# Reading a nanobody interface on Sequestosome-1

How can a binder cover hydrophobic side chains without stranding the polar groups among them? This site on Sequestosome-1 mixes methionines, leucine and valine with acids, hydroxyls and backbone groups, which need partners if they lose access to water. All structures and outcomes here are computed, not measured by experiment.

Target sequence: GPHMSLTVKAYLLGKEDAAREIRRFSFCCSPEPEAEAEAAAGPGPCERLLSRVAALFPALRPGGFQAHYRAERGDLVAFSSDEELTMAMSYVKDDIFRIYIKEK

Starting nanobody: EVQLVESGGGLVQPGGSLTLSCAASGSVSSIFVTSWYRQAPGKKRELVAGIDFAGVIGYMDSVKGRFTISRDNAKNSVYLQMNSLRAEDTAVYYCAALAVSDSAKKYWGQGTLVTVSS

Here is the predicted structure of the unmutated complex.
């Protein structure tokens, strides 16, 4: 069956939006019934994504950062909900989902 | 490979309604997100709404409460119900699909014109 995995490239931004640190990871959402049941019982996809970001960047604390995606005009747009994540993923143009992290 | 065909565009008066359809064919099981974009004359294309593989839906702020995206998996189709249409909704509407298999690739339909005019 289908196994969907998207490579995420997360940019921790510093002064003047310059990247301080870059990490890559796989964001996996299996459509299998058992995985869907487990996902329904646990946190939604956005919380899972942001928890992984917090775990990968030593400088970050859960809730201490804001994730963004780059919209059509090149501007950074914040996202923090499953609905906003769906919009963010709509902007993927190649095989990498790029997100940009700013500390609060 | 995914093919997308939009339909349902037309001329409608302000306050009116239209339903857009996006029929997908080909490797449809690989679709991760299906989205509607629009491009008005002289403006950059903008994302209107999206629905992901798990059914999670998002909208741009200006269409919330007026537009509804939905999916019929049996027909491999995604719909955009547009209510309370305004002149500023006039645009060519495009269906797009982000398909993920060996790599991620975005596919586009040819577009359908929506004109909202008195």
């Amino acid at each position: 069956g289908p196994h969907m995995s998207l490579t995420v490239k997360a940019y921790l931004l510093g002064k003047e939006d310059a990247a301080r640190e870059i990490r890559r990871f796989s964001f996996c959402c299996s459509p299998e019934p058992e995985a869907e049941a487990e996902a329904a019982a646990g946190p939604g996809p956005c919380e899972r994504l942001l928890s992984r970001v917090a775990a990968l960047f030593p400088a970050l604390r859960p809730g201490g950062f804001q994730a963004h995606y780059r919209a059509e005009r090149g501007d950074l747009v914040a996202f923090s909900s499953d609905e906003e994540l769906t919009m963010a993923m709509s902007y993927v143009k190649d095989d990498i989902f790029r997100i940009y992290i700013k500390e609060k | 490979e995914v093919q997308l065909v939009e339909s349902g565009g037309g001329l409608v008066q302000p306050g009116g309604s239209l339903t857009l359809s996006c029929a997908a064919s080909g490797s449809v099981s690989s679709i991760f997100v299906t989205s509607w974009y629009r491009q008005a004359p002289g403006k950059k294309r903008e994302l209107v709404a999206g629905i992901d593989f798990a059914g999670v839906i998002g909208y741009m702020d200006s269409v919330k409460g007026r537009f509804t995206i939905s999916r019929d998996n049996a027909k491999n189709s995604v719909y955009l119900q547009m209510n309370s249409l305004r002149a500023e909704d006039t645009a060519v509407y495009y269906c797009a699909a982000l398909a993920v298999s060996d790599s991620a690739k975005k596919y586009w339909g040819q577009g359908t014109l929506v004109t909202v005019s008195s």

Numbering is sequential along each chain and follows no antibody scheme. Every substitution is made in the binder, and each trial is compared with the parent sequence, the best design up to that point.

## The three CDR loops

Trial 1. Binder Phe32 rests against target Met4 and Met89, Ile57 grazes target Glu83 and Thr86, and Ala104 meets target Asp95. What do Phe32→Met, Ile57→Ala and Ala104→Ile do together?

Result: Predicted affinity increases greatly, and this becomes the parent sequence. Met32 contacts target Met4, Leu6 and Cys29, while Ala57 skims Glu83. Ile104 contacts target Leu6 and Asp95, adding a backbone hydrogen bond to the latter. Binder Val100 replaces Phe53 against target Met4. Better hydrophobic packing may be responsible, but no substitution is isolated.

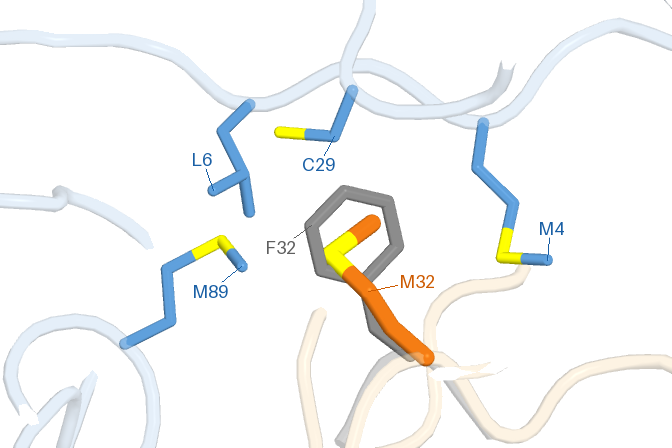
Phe32→Met beside target Met4, Leu6, Cys29 and Met89, with the old side chain gray, the new one orange and target residues blue. In every panel, a dashed line is a polar contact in that particular model; the discussion ignores those that don't recur across predictions.

Trial 2. Binder Ser29 brushes target Met4, and Lys106 hydrogen-bonds to the backbone of target Ser90. What follows from Ser29→Thr with Lys106→Ala?

Result: The variant ranks far lower. Thr29 remains marginal, Ala106 has no stable contact, and target Met4 trades binder Val100 for Phe53. The lost hydrogen bond is the likeliest cause.

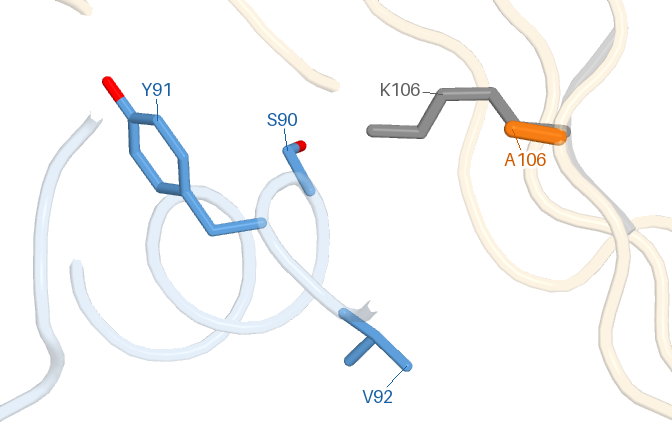
Lys106→Ala near target Ser90, Tyr91 and Val92.

Trial 3. Binder Phe53 lies against target Cys29, Ser30 and Pro31. What if Phe53→Ile accompanies Lys106→Pro, which replaces a partner of target Ser90?

Result: Predicted affinity decreases. Ile53 only grazes target Pro31, and Pro106, which cannot donate a hydrogen bond, makes no lasting contact. Either loss could matter.

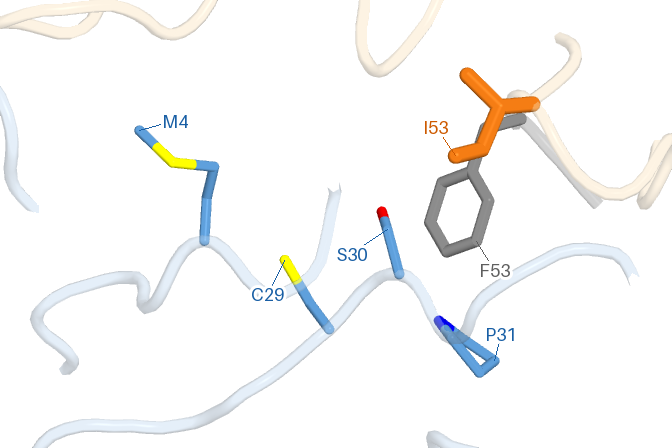
Phe53→Ile near target Met4, Cys29, Ser30 and Pro31.

## CDR2 and the target helix

Trial 4. Binder Val56 contacts target Asp82 and Glu83, and its backbone hydrogen-bonds to Thr86. How does Val56→Phe fare?

Result: The ranking is about the same, and the parent sequence stays. Phe56 keeps those interactions and reaches target Pro45, while binder Asp52 gains packing and a hydrogen bond with target Thr86. The extra contacts bring no evident benefit.

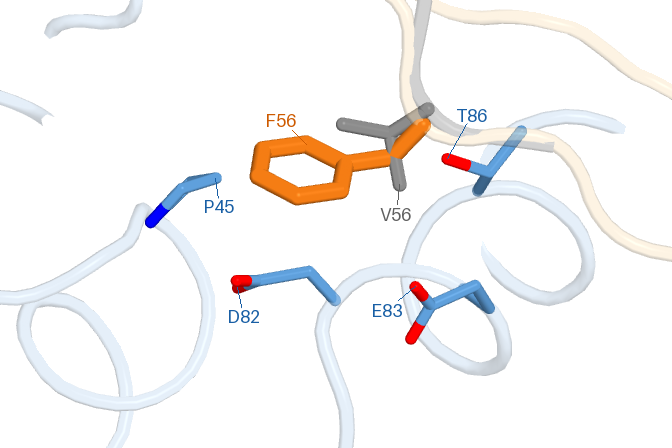
Val56→Phe with target Pro45, Asp82, Glu83 and Thr86.

Trial 5. Binder Gly50 lightly touches target Thr86, Met87 and Ser90, Gly58 skims target Glu83, Thr86 and Met87, and Lys106 bonds to target Ser90. What happens with Gly50→Pro, Gly58→Thr and Lys106→Gln?

Result: This combination ranks far lower, and no reliable binding arrangement emerges. Replacing the glycines may crowd the helix, though the lysine change could also contribute.

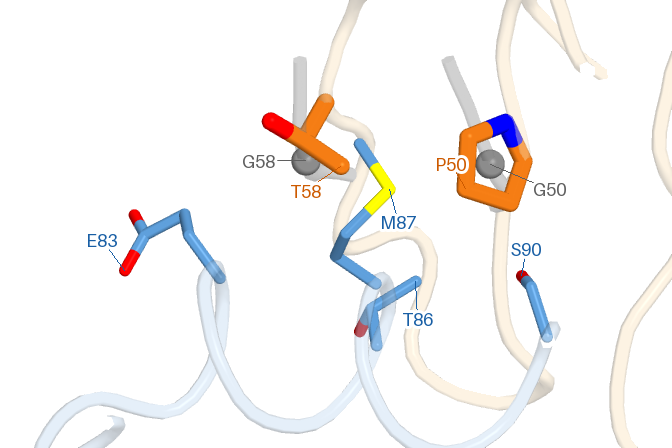
Gly50→Pro and Gly58→Thr facing target Glu83, Thr86, Met87 and Ser90.

Trial 6. Binder Tyr59 makes only glancing contact with target Met87. What does Tyr59→Trp do?

Result: Predicted affinity decreases. Trp59 touches the same methionine just as lightly, so the contacts do not explain the drop.

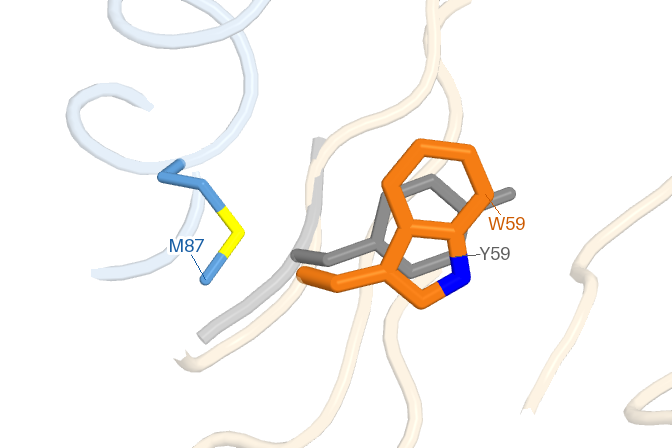
Tyr59→Trp beside target Met87.

Trial 7. Binder Gly50 sits just within reach of target Thr86, Met87 and Ser90. How does Gly50→Trp compare?

Result: It ranks far lower, and the binder cannot be placed with confidence. There is probably too little room against the helix for a large ring, an interpretation consistent with the proline variant.

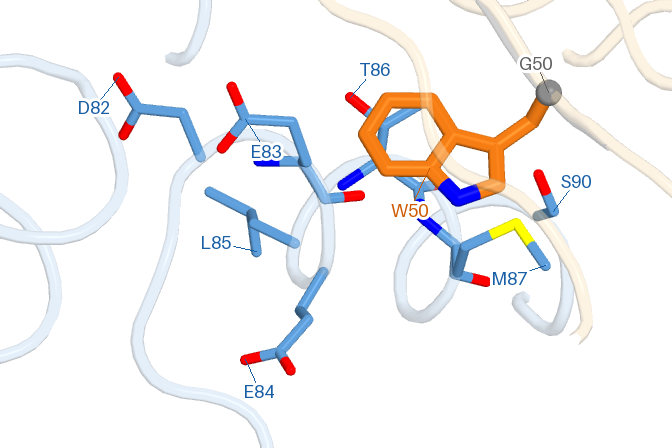
Gly50→Trp laid onto the parent's pose, with target Asp82 through Met87 and Ser90.

## CDR3 and its neighbouring loops

Trial 8. Binder Phe53 contacts target Cys29, Ser30 and Pro31, while Ile104 contacts target Leu6 and Asp95, bonding to the latter through its backbone. What comes of Phe53→Asn with Ile104→Ala?

Result: The pair ranks higher and is carried forward. Asn53 retains only target Pro31, and Ala104 only its packing against target Asp95. Binder Val33 gains target Ser90, while Met32 loses target Met4. Smaller side chains may let the loops settle more comfortably, but the contacts give no clear explanation, and neither substitution can claim the credit.

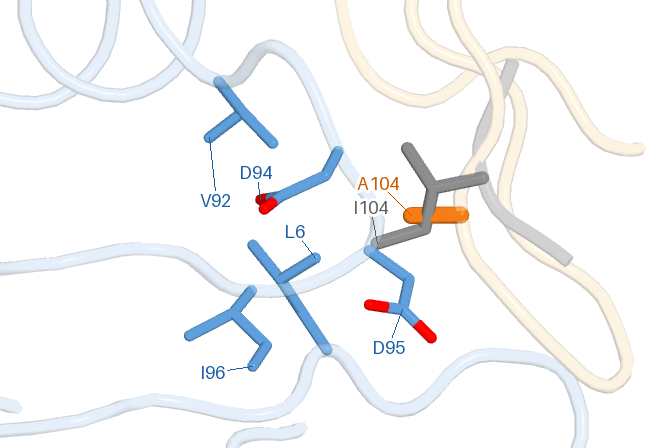
Ile104→Ala among target Leu6, Val92, Asp94, Asp95 and Ile96.

Trial 9. Binder Ser29 grazes target Met4, and Leu98 rests on target Val92. Where do Ser29→Thr and Leu98→Phe leave the design?

Result: Predicted affinity decreases sharply. Thr29 stays peripheral, while Phe98 touches target Leu6 as well as Val92. The rigid ring may fit poorly, although Thr29, also present in trial 2, cannot be excluded.

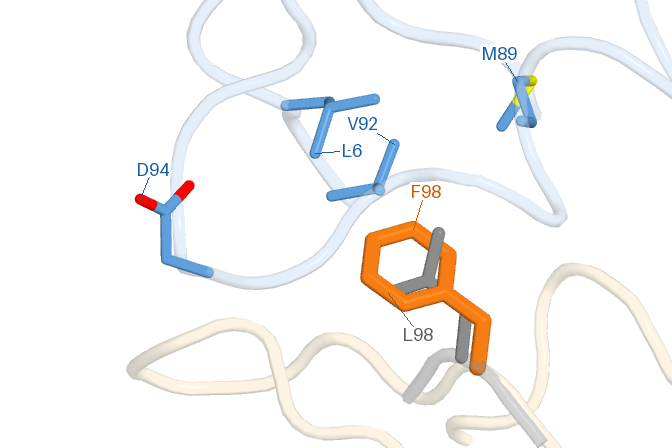
Leu98→Phe near target Leu6, Met89, Val92 and Asp94.

Trial 10. Binder Asp102 has no persistent contact with the target. Does Asp102→Ser matter?

Result: Predicted affinity is essentially unchanged, and the substitution is not kept. Ser102 also lacks a partner, and binder Val33 loses target Ser90. The charge at position 102 appears dispensable.

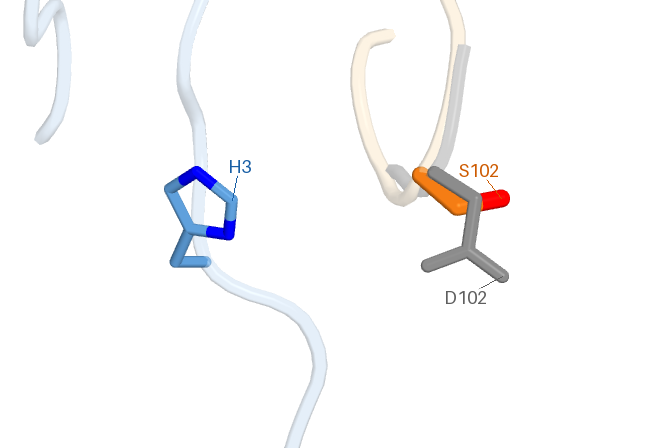
Asp102→Ser with target His3.

## The patch around target Met4 and Cys29

Trial 11. Binder Ser29 skims target Met4, and Met32 now leans on target Cys29. What is the effect of Ser29→Ile with Met32→Ile?

Result: The variant ranks about level with the parent sequence, which stays. Ile29 reaches target Pro2, and Ile32 contacts target Met4 and Cys29. Both substitutions may be neutral, or their effects may cancel.

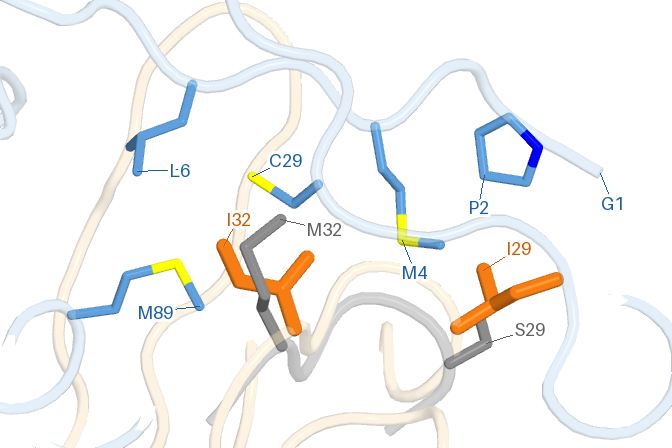
Met32→Ile and Ser29→Ile near target Pro2, Met4, Leu6 and Cys29.

Trial 12. Binder Asn53 touches target Pro31. What does Asn53→Trp bring?

Result: The ranking hardly moves, so Asn53 remains. Trp53 spans target Met4, Cys29 and Pro45; binder Met32 regains target Met4, and Val33 loses target Ser90. Hydrophobic bulk seems to offer no net advantage here.

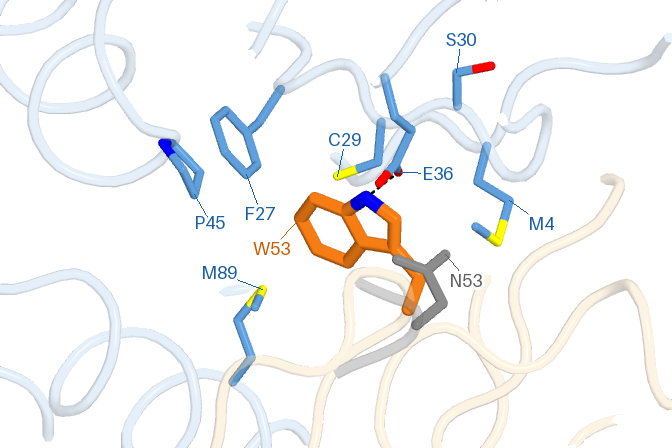
Asn53→Trp among target residues including Met4, Cys29 and Pro45.

Trial 13. With binder Met32 resting against target Cys29, how does Met32→Leu fare?

Result: Predicted affinity increases, and Leu32 joins the parent sequence. It contacts target Met4, Leu6 and Cys29, while binder Ala104 gains a backbone hydrogen bond to target Asp95. Leucine is less flexible than methionine and branches farther from the backbone than isoleucine, which may suit this patch.

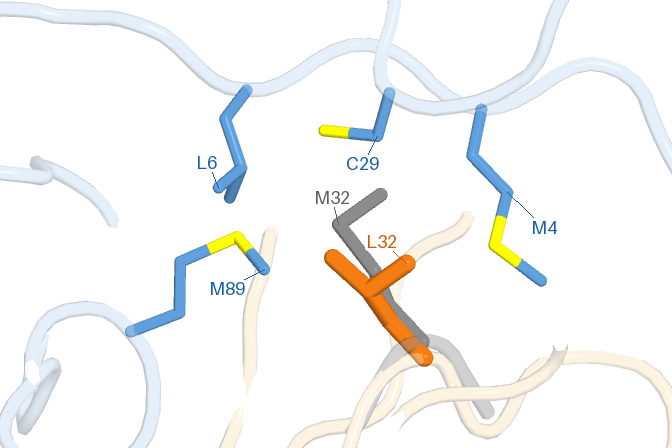
Met32→Leu beside target Met4, Leu6, Cys29 and Met89.

## Across the binding face

Trial 14. Binder Ser29 and Ala57 graze target Met4 and Glu83 respectively, and Lys106 now bonds to the backbones of target Ser90 and Val92. What do Ser29→Val, Ala57→Tyr and Lys106→Val produce?

Result: The design ranks far lower, with no dependable pose. Valine's side chain cannot supply lysine's hydrogen bonds, a plausible cause, though the other substitutions may share responsibility.

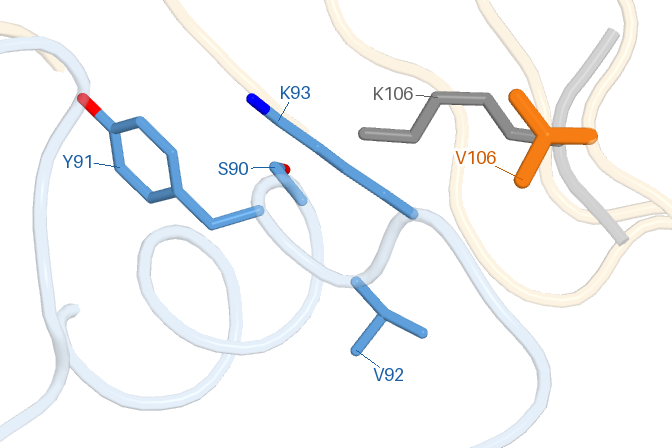
Lys106→Val laid onto the parent's pose, with target Ser90 through Lys93.

Trial 15. Binder Leu32 sits against target Met4, Leu6 and Cys29. What happens with Leu32→Phe?

Result: Predicted affinity decreases steeply. Phe32 keeps target Cys29 but exchanges Met4 and Leu6 for Met89, which binder Val33 no longer contacts. Both side chains are hydrophobic, so shape probably makes the difference.

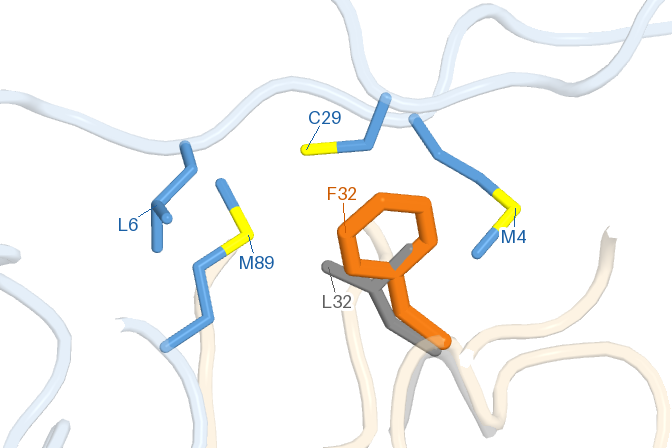
Leu32→Phe beside target Met4, Leu6, Cys29 and Met89.

Trial 16. Binder Ser30 brushes target Met4, Tyr59 brushes target Met87, and Leu98 lies on target Val92. How do Ser30→Pro, Tyr59→Met and Leu98→Thr compare?

Result: Together they rank far lower. The binder adopts a different pose in which none of the new residues holds a steady contact. Lost leucine packing or a proline-constrained CDR1 could be responsible.

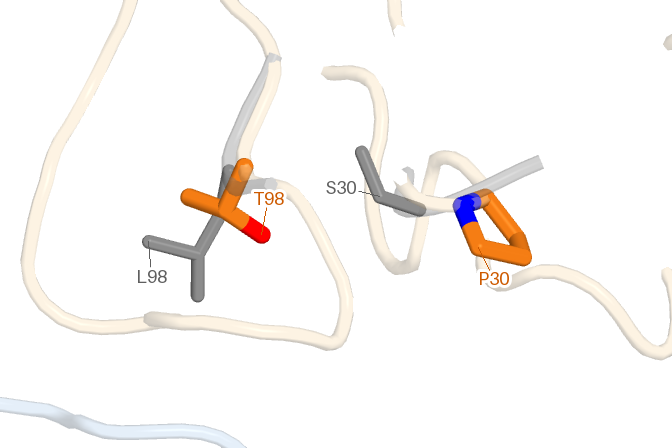
Leu98→Thr and Ser30→Pro, with the parent binder laid onto the new pose and no target residue close enough to draw.

Trial 17. Binder Val56 engages target Asp82, Glu83 and Thr86, Gly58 skims the same helix, and Lys106 bonds to target Ser90 and Val92. What follows from Val56→Phe, Gly58→Phe and Lys106→Met?

Result: Predicted affinity decreases greatly, and the binder's placement is uncertain. Since Phe56 alone is tolerated in trial 4, crowding at position 58 or loss of the lysine's amino group is the likelier cause.

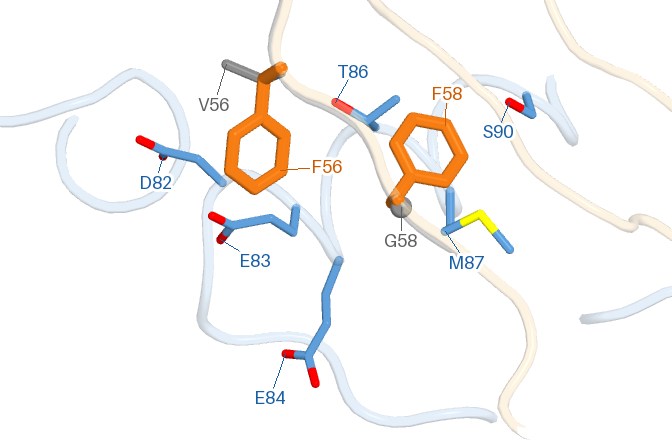
Val56→Phe and Gly58→Phe laid onto the parent's pose, near target Asp82, Glu83, Thr86 and Met87.

## The whole interface

The best design comes from trial 13. It carries Phe32→Leu, Phe53→Asn and Ile57→Ala relative to the start, ranks far higher, and has a confidently predicted interface.

Final sequence: EVQLVESGGGLVQPGGSLTLSCAASGSVSSILVTSWYRQAPGKKRELVAGIDNAGVAGYMDSVKGRFTISRDNAKNSVYLQMNSLRAEDTAVYYCAALAVSDSAKKYWGQGTLVTVSS

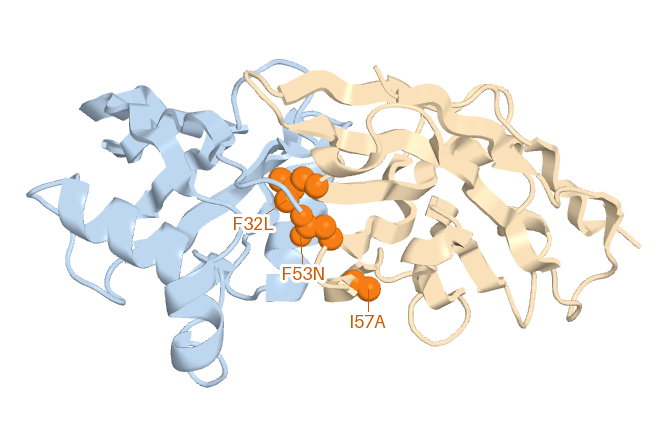
The final complex, with the target pale blue, the binder pale orange and side chains that differ from the start as orange spheres.

The predictions favor aliphatic packing, most clearly leucine at binder position 32 against target Met4, Leu6 and Cys29. Binder Val33, Leu98 and Val100 cover target Met89, Val92 and Met4 respectively, and framework Leu47 meets target Met87, Ser90 and Tyr91.

They also favor hydrogen-bond partners along the helix and the loop beyond it. Binder Ser35, Tyr37 and Lys106 converge on target Ser90, with the lysine also reaching Val92, while the backbones of binder Val56 and Ala104 bond to target Thr86 and Asp95. Every variant lacking Lys106 ranks lower, although it is never replaced alone.

The predictions argue against phenylalanine at binder position 32 and tryptophan at 50 or 59, and less directly against replacing Gly58 or Leu98. Positions 53, 56 and 102 are more forgiving, but a larger side chain that merely adds contacts need not increase predicted affinity.